The target is ribosome maturation factor RimM from Campylobacterales.

Target sequence: MGKTIKSMLQKNPDKIVIATVGKTFGFKGFLKLHIHSDFTEQFQKKRVWKSSRGDLEIESFDEKKSHVKFVGFDSLEVAKQLTHTKLFSSVDESRELCELGEDEFFWFDIFGLEIIENGEKLGVVKDIDRIAGTDYLQIETDPKLVESGSPKLFLIPYLDRYVLNVDIENREIETTGAKDILEAS

Starting minibinder: NKNKIRDQYSSSSHNKHRNRIIFLYAILVHLLDAFLSDPDVSPEDKKIARSAARILFRIFSREIEALEDQ

Co-folded model of the target and the binder:
């Protein structure tokens, strides 16, 4: 059985792994931070983070090199104990701490939205894949279209060329040119 | 790109074969879009391109479906 981000969210909504602590760098307690989030700026905040090793407070974060220093871990020997530690967030914390710009949306708010093109439902967003810096919506094709010979899934590049409007409240994404992709599929 | 989606989530670790298939699908979508948008390409050649892409898209879609049903 395949796993989707929506399935994982429902399983652990309050335990989103947003980063994993990597190898030590230098002798003064710095570590590589493997970031699983587009919101790298959230690690600039000097707050207590829940982790797989209890609460950790970030002392400093170098965004360009993705190096982190935790309060109280001042040497190589002590800091390497943190390697493989997972940092956690939640959907509620993400909404409070991560700034969205105008017309920006979290991935978890895009799941399940209907694709509407020229008044026709093409399907629903099942998953999102990021390839070479572009996000692709994986669409579960509407059953009526599948019955008429369309494939059960297709991809829509999340680009202005295809995505006209995202309406979170009405749970719809208005598209153009996506029917052409579906029909070529 | 004016509309952006932001990932606060660790992407699911999908198997390497699935990721390769999705990558090829994405390349094909871009190539097809570029070809179909070119005014110098005849309608006949666009029809041929759609027909060729259909076969590959169906193969890719079935592979992804099979892997996600595992």
């Amino acid at each position: 059985m395949g796993k989707t981000i929506k399935s994982m969210l429902q399983k652990n909504p309050d335990k989103i792994v947003i980063a994993t602590v990597g190898k030590t760098f230098g002798f003064k307690g710095f570590l590589k931070l493997h970031i699983h989030s587009d919101f790298t700026e959230q690690f600039q905040k000097k707050r207590v983070w829940k982790s797989s090793r209890g609460d950790l407070e970030i002392e400093s974060f170098d965004e360009k090199k993705s190096h982190v220093k935790f309060v109280g871990f001042d040497s190589l020997e002590v800091a390497k104990q943190l390697t493989h530690t997972k940092l956690f967030s939640s959907v509620d914390e993400s909404r409070e701490l991560c700034e969205l710009g105008e017309d920006e949306f979290f991935w978890f708010d895009i799941f399940g939205l209907e694709i509407i093109e020229n008044g026709e439902k093409l399907g629903v967003v099942k998953d999102i894949d990021r390839i070479a810096g572009t996000d692709y919506l994986q669409i579960e094709t509407d059953p009526k279209l599948v019955e008429s010979g369309s494939p059960k899934l297709f991809l829509i590049p999340y680009l202005d060329r295809y995505v006209l409007n995202v309406d979170i409240e009405n749970r719809e994404i208005e598209t153009t040119g996506a029917k052409d992709i579906l029909e070529a599929s | 790109n004016k509309n952006k989606i932001r990932d606060q989530y660790s992407s699911s670790s999908h198997n390497k074969h699935r990721n390769r298939i999705i990558f090829l699908y994405a390349i094909l979508v871009h190539l097809l879009d570029a070809f179909l948008s070119d005014p110098d390409v005849s309608p006949e050649d666009k029809k041929i391109a759609r027909s060729a892409a259909r076969i590959l898209f169906r193969i890719f879609s079935r592979e992804i479906e099979a892997l996600e049903d595992q």

All structures and changes in binding described here are predicted, and none has been measured.

## Positions 5 and 68

What is the verdict on p.Ile5Val/p.Glu68Ser? Predicted to be beneficial, so this variant becomes the template, the best design so far. In the binder's strand, Val5 loses target Phe105 and Ile128 but still rests against Trp107, Ile110, Asp135 and Tyr158. Ser68 gives up a salt bridge to target Lys126 but removes a negative charge near Asp127, possibly easing repulsion.

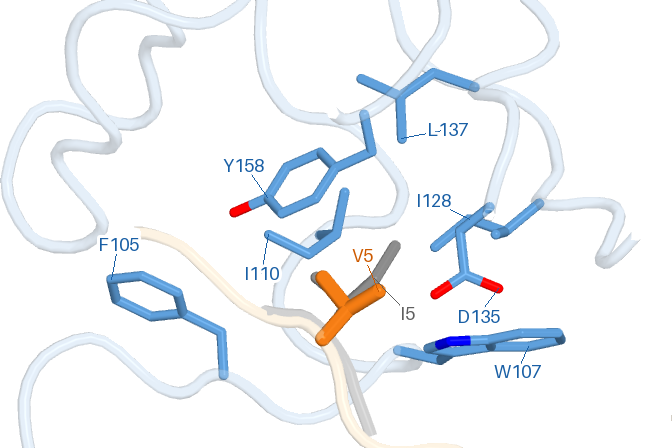
p.Ile5Val near target Trp107, Ile110 and Tyr158, with the old side chain gray, the new one orange and target residues blue. These views use one predicted model apiece and draw its polar contacts as dashes; the text counts only contacts that most of the models share.

## Positions 6, 22 and 23

Will p.Arg6Gln/p.Ile22Lys/p.Phe23Ile let the binder engage the target more strongly? No, far less strongly, by prediction. The template's Arg6 pairs with target Glu104, while Ile22 and Phe23 in the first helix cover target Ile131. Losing that charge pair or disturbing the nonpolar cover could be responsible, but no reliable pose emerges.

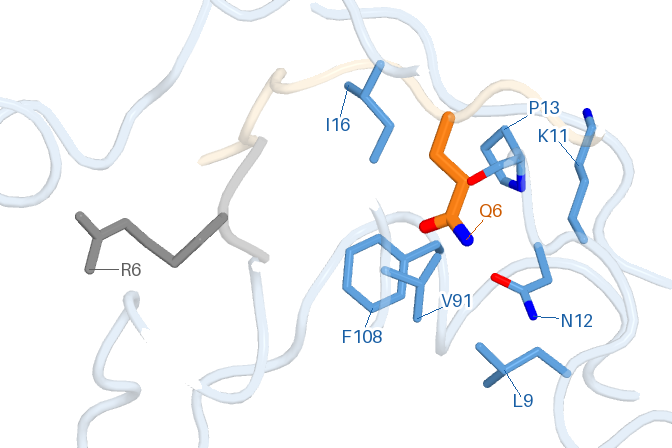
p.Arg6Gln, with the variant laid onto the earlier design's pose, near target Leu9, Ile16 and Phe108.

## Positions 6 and 25

Does p.Arg6Lys/p.Tyr25His improve, impair or maintain binding? It likely impairs it severely, and the modelled placement is uncertain. Lys6 preserves the positive charge, whereas His25 is smaller and more polar than the tyrosine lying against target Phe154, Leu155 and Ile181. That makes His25 the likelier culprit.

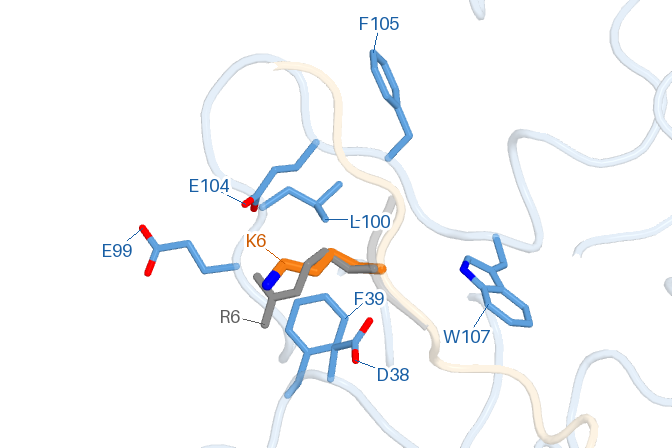
p.Arg6Lys near target Asp38, Phe39 and Glu104.

## Positions 18 and 33

Is this binder improved by p.Arg18Met/p.Asp33Gln? It appears not; predicted binding worsens. Arg18 forms salt bridges with target Asp127 and Asp129, and Asp33 with target Arg161. Met18 finds no lasting partner and Gln33 only grazes the target, suggesting that at least one of these helix charges matters.

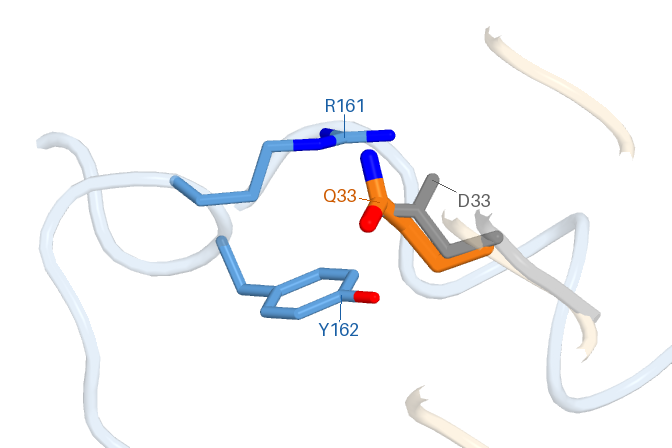
p.Asp33Gln near target Arg161 and Tyr162.

## Position 22

Is binding enhanced by p.Ile22Val? Yes, in the prediction, and this becomes the template. Valine touches target Asp129 and Ile131 just as isoleucine does, while binder Glu65 gains a salt bridge to target Lys152. The smaller side chain may let the helices settle better, though the local contacts do not explain the gain.

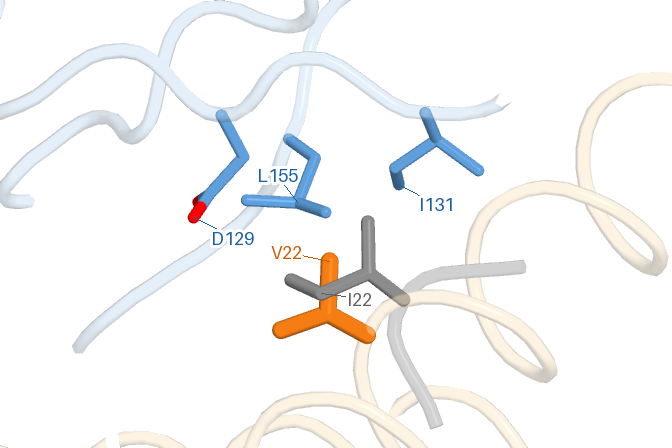
p.Ile22Val near target Asp129, Ile131 and Leu155.

## Positions 25 and 64

What is the verdict on p.Tyr25Leu/p.Ile64Val? Highly detrimental in the model, with no dependable pose. Leucine cannot reproduce Tyr25's broad ring or its hydrogen bond to the backbone of target Leu155. Val64 also shortens a second-helix side chain that meets target Leu153, so either mutation could contribute.

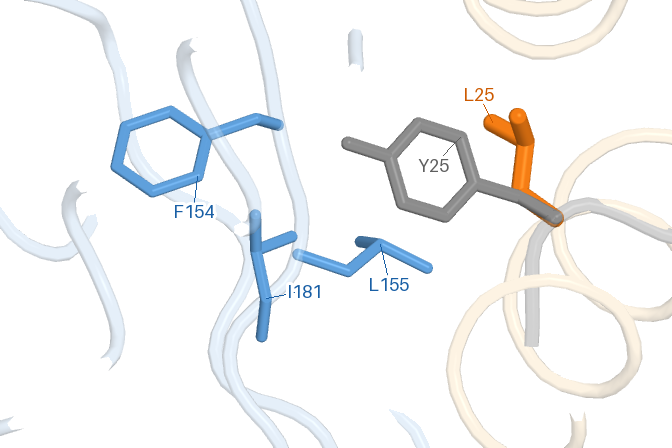
p.Tyr25Leu near target Phe154, Leu155 and Ile181.

## Positions 1, 2 and 9

Will p.Asn1Ala/p.Lys2Leu/p.Tyr9Arg strengthen engagement? No, it is expected to weaken. Ala1 loses hydrogen bonds to the backbone of target Tyr158 and Asp160, and Leu2 trades a backbone bond to Asp160 for contact with Tyr158. Arg9 leaves target Ile16 and pairs with Asp127, but approaches the like-charged Lys11. Binder Lys4 also loses its backbone pairing, suggesting a loosened strand.

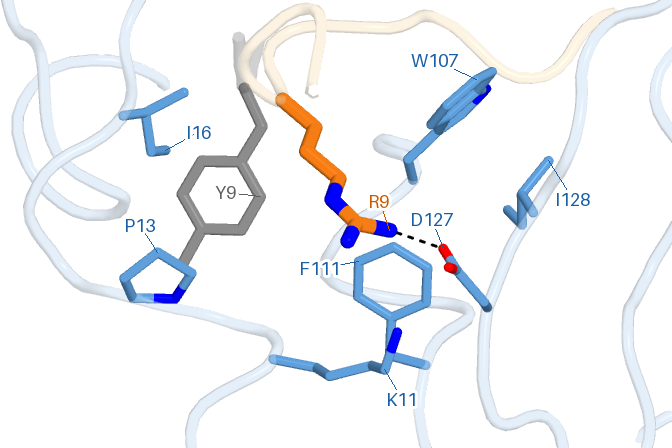
p.Tyr9Arg near target Lys11, Ile16 and Asp127.

## Positions 18 and 22

Does p.Arg18His/p.Val22Lys improve, impair or maintain binding? It likely impairs it greatly, and no trustworthy pose results. Mostly uncharged histidine is a poor substitute for Arg18, which bonds to target Asp129 and Gln138. Lys22 again puts a charge beside target Ile131, where a nonpolar side chain probably fits better.

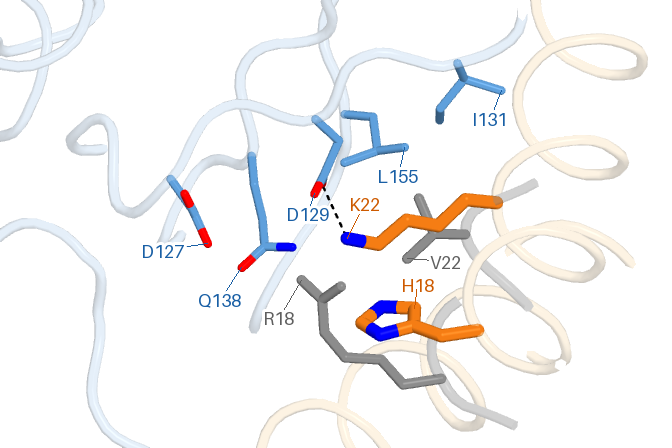
p.Arg18His/p.Val22Lys near target Asp129, Ile131 and Gln138.

## Positions 6, 29 and 54

Is the binder improved by p.Arg6Lys/p.Val29Ile/p.Arg54Lys? It appears so computationally, making this the new template. Ile29 adds target Leu155 to its contacts with Pro157 and Ile181, perhaps filling that nonpolar patch better. Lys54 settles against target Ala184 and Ser185, where arginine only brushes Ser185. Lys6 keeps the strand pairing, though here it lacks arginine's bonds to target Asp38 and Glu104. Its presence in an improved variant points further to His25 as the earlier problem.

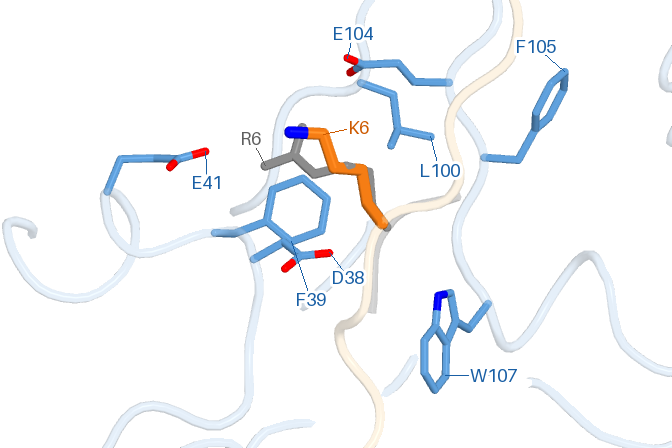
p.Arg6Lys near target Asp38, Glu104, Phe105 and Trp107.

## Positions 6 and 18

Is binding enhanced by p.Lys6Ile/p.Arg18Lys? No, the model has it diminished. Ile6 retains the backbone pairing and gains target Phe106, but leaves Asp38 and Phe39. Lys18 loses the salt bridges to target Asp127 and Asp129 and hardly reaches Gln138. Arginine's longer, forked side chain may matter there beyond its charge.

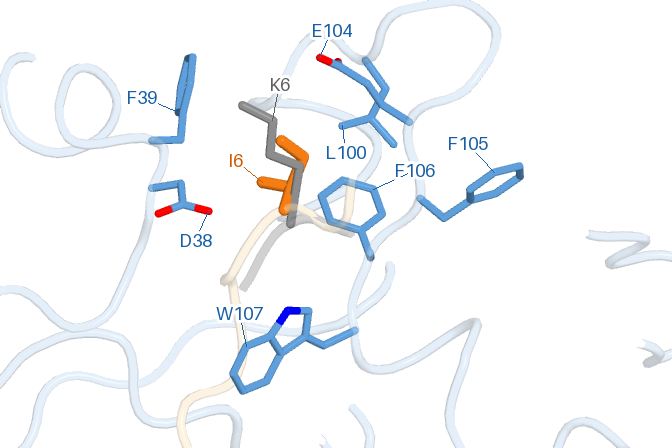
p.Lys6Ile near target Leu100, Glu104 and Phe106.

## Positions 7 and 9

What is the verdict on p.Asp7Ser/p.Tyr9Asn? Computed to be beneficial, and both loop mutations join the template. Ser7 keeps the backbone bonds to target Ser37 and Asp38 while removing a potentially repulsive charge beside Asp38. Asn9 exchanges packing against target Ile5 and Leu9 for a hydrogen bond to the Val17 backbone. Binder Ser10 also gains bonds to target His36, so the loop may sit more snugly.

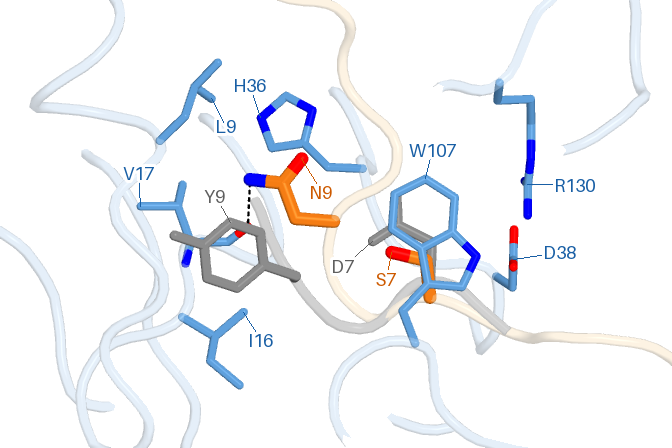
p.Asp7Ser/p.Tyr9Asn near target Val17, His36 and Asp38.

## Positions 4 and 37

Will p.Lys4Ile/p.Ser37Asp make the binder hold more strongly? No, about as strongly in the model, so the template stays. Binder residue 4 pairs with target Asp103 and Phe105 through its backbone, which isoleucine does equally well. Binder residue 37 has no persistent target contact in either form.

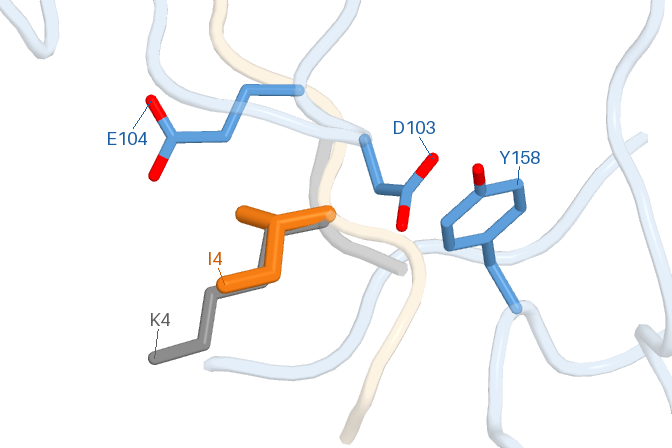
p.Lys4Ile near target Asp103, Glu104 and Tyr158.

## Positions 10 and 33

Does p.Ser10Pro/p.Asp33Glu improve, impair or maintain binding? It likely maintains it, and neither mutation is kept. Pro10, lacking a hydroxyl and a backbone NH, loses the bonds to target His36 but still touches Trp107 and Arg130. Glu33 preserves the salt bridge to target Arg161 and adds a hydrogen bond to Tyr162. The effects may cancel.

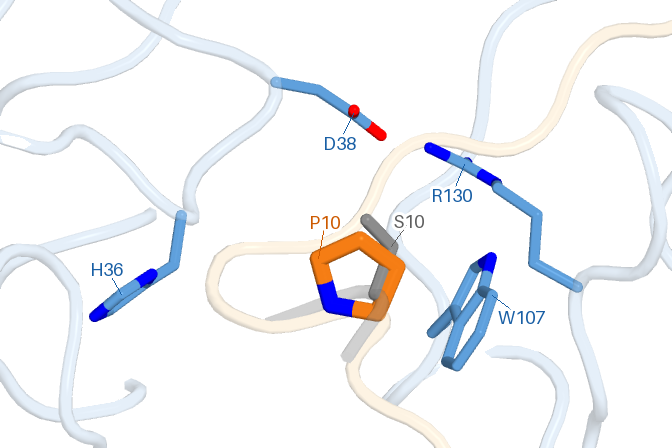
p.Ser10Pro near target His36, Trp107 and Arg130.

## Positions 9 and 69

Is the binder improved by p.Asn9Asp/p.Asp69His? It appears not; predicted binding barely changes, and the template stands. Aspartate lacks asparagine's hydrogen-bond donor and loses the bond to the target Val17 backbone, which may therefore be dispensable. Binder residue 69 goes from skimming target Lys6 to no stable contact.

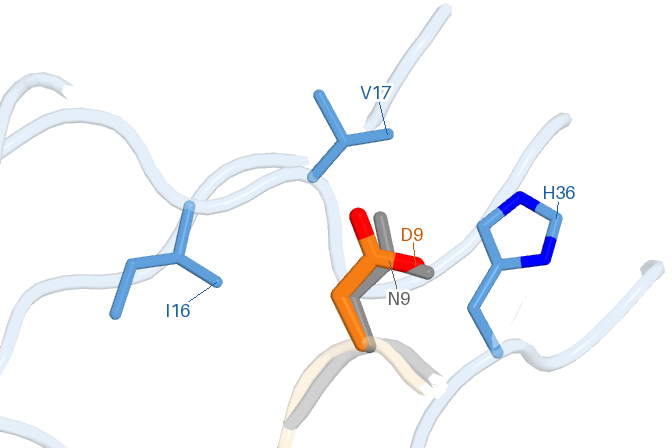
p.Asn9Asp near target Ile16, Val17 and His36.

## Positions 25 and 50

Is binding enhanced by p.Tyr25Asp/p.Arg50Glu? No, it is predicted to fall sharply. Asp25 still touches target Leu155 but loses Phe154, and places a charge on a nonpolar surface. Residue 50 only brushes the target before and after, so the lost ring seems the likelier cause.

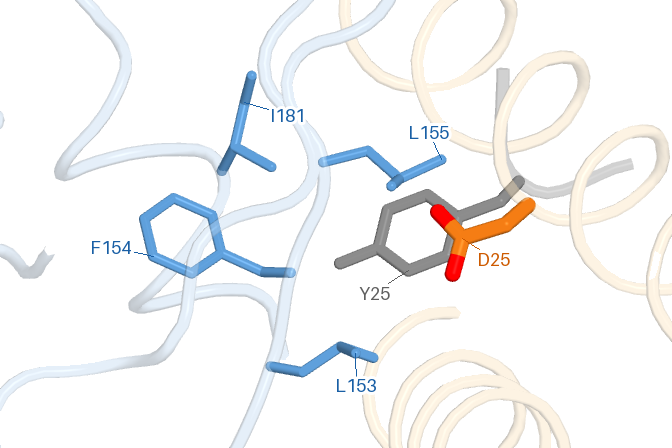
p.Tyr25Asp near target Phe154, Leu155 and Ile181.

## Positions 50 and 67

What is the verdict on p.Arg50Gln/p.Leu67Ile? Neutral by prediction, leaving the template unchanged. Residue 50 shifts from slight contact with target Ala184 and Ser185 to slight contact with Asp180, and residue 67 makes no lasting contact either way. Both seem peripheral.

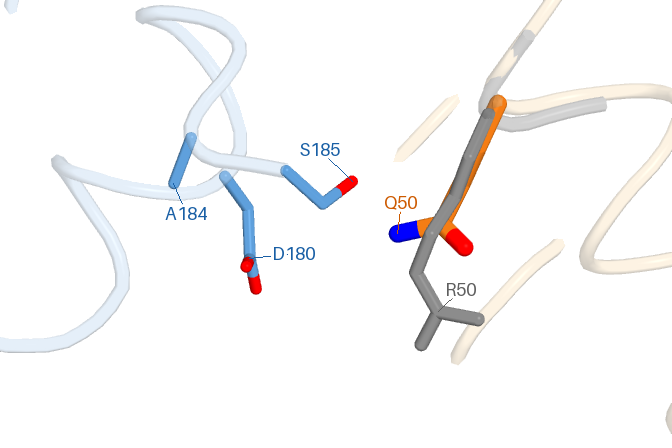
p.Arg50Gln near target Asp180, Ala184 and Ser185.

## What does this target want from a binder?

The best design carries p.Ile5Val/p.Arg6Lys/p.Asp7Ser/p.Tyr9Asn/p.Ile22Val/p.Val29Ile/p.Arg54Lys/p.Glu68Ser. It is predicted to bind far better than the start, with a confidently modelled interface. Only p.Ile22Val is tested alone, so the other mutations share credit with their partners.

Final sequence: NKNKVKSQNSSSSHNKHRNRIVFLYAILIHLLDAFLSDPDVSPEDKKIARSAAKILFRIFSREIEALSDQ

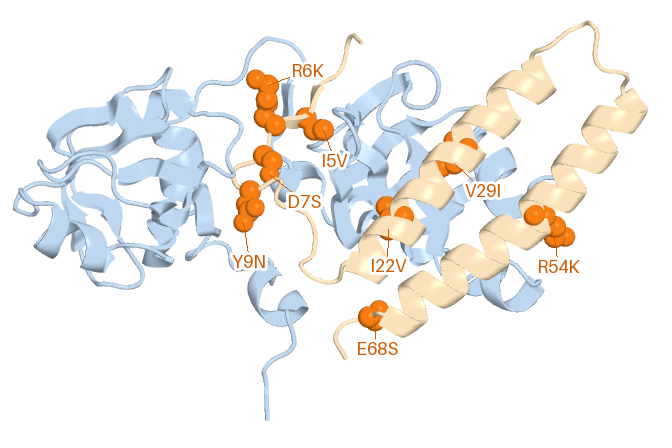
The final complex, with the target pale blue, the binder pale orange and side chains that differ from the start as orange spheres.

The predictions favor a binder strand whose residues 4 and 6 pair with the backbone of target Asp103, Phe105 and Trp107. It carries a compact nonpolar Val5 and a long, positive residue 6 near target Glu104. They also favor keeping Asn1 and Lys2 ahead of it, and small polar residues at loop positions 7 and 9.

On the first helix, they favor Val22 and Phe23 over target Ile131, Tyr25 against Phe154 and Leu155, and Ile29 against Leu155, Pro157 and Ile181. Complementary charges flank this nonpolar face: Arg18 near target Asp129, and an acidic residue 33 facing Arg161. The second helix adds Lys54 against target Ala184 and Ile64 against Leu153, while binder positions 4, 37, 50, 67 and 69 appear tolerant of the changes tried.

The predictions argue against replacing Tyr25, placing lysine at 22, replacing Arg18, or putting glutamine or isoleucine at 6. Every variant with such a change fares worse, though each carries other mutations too.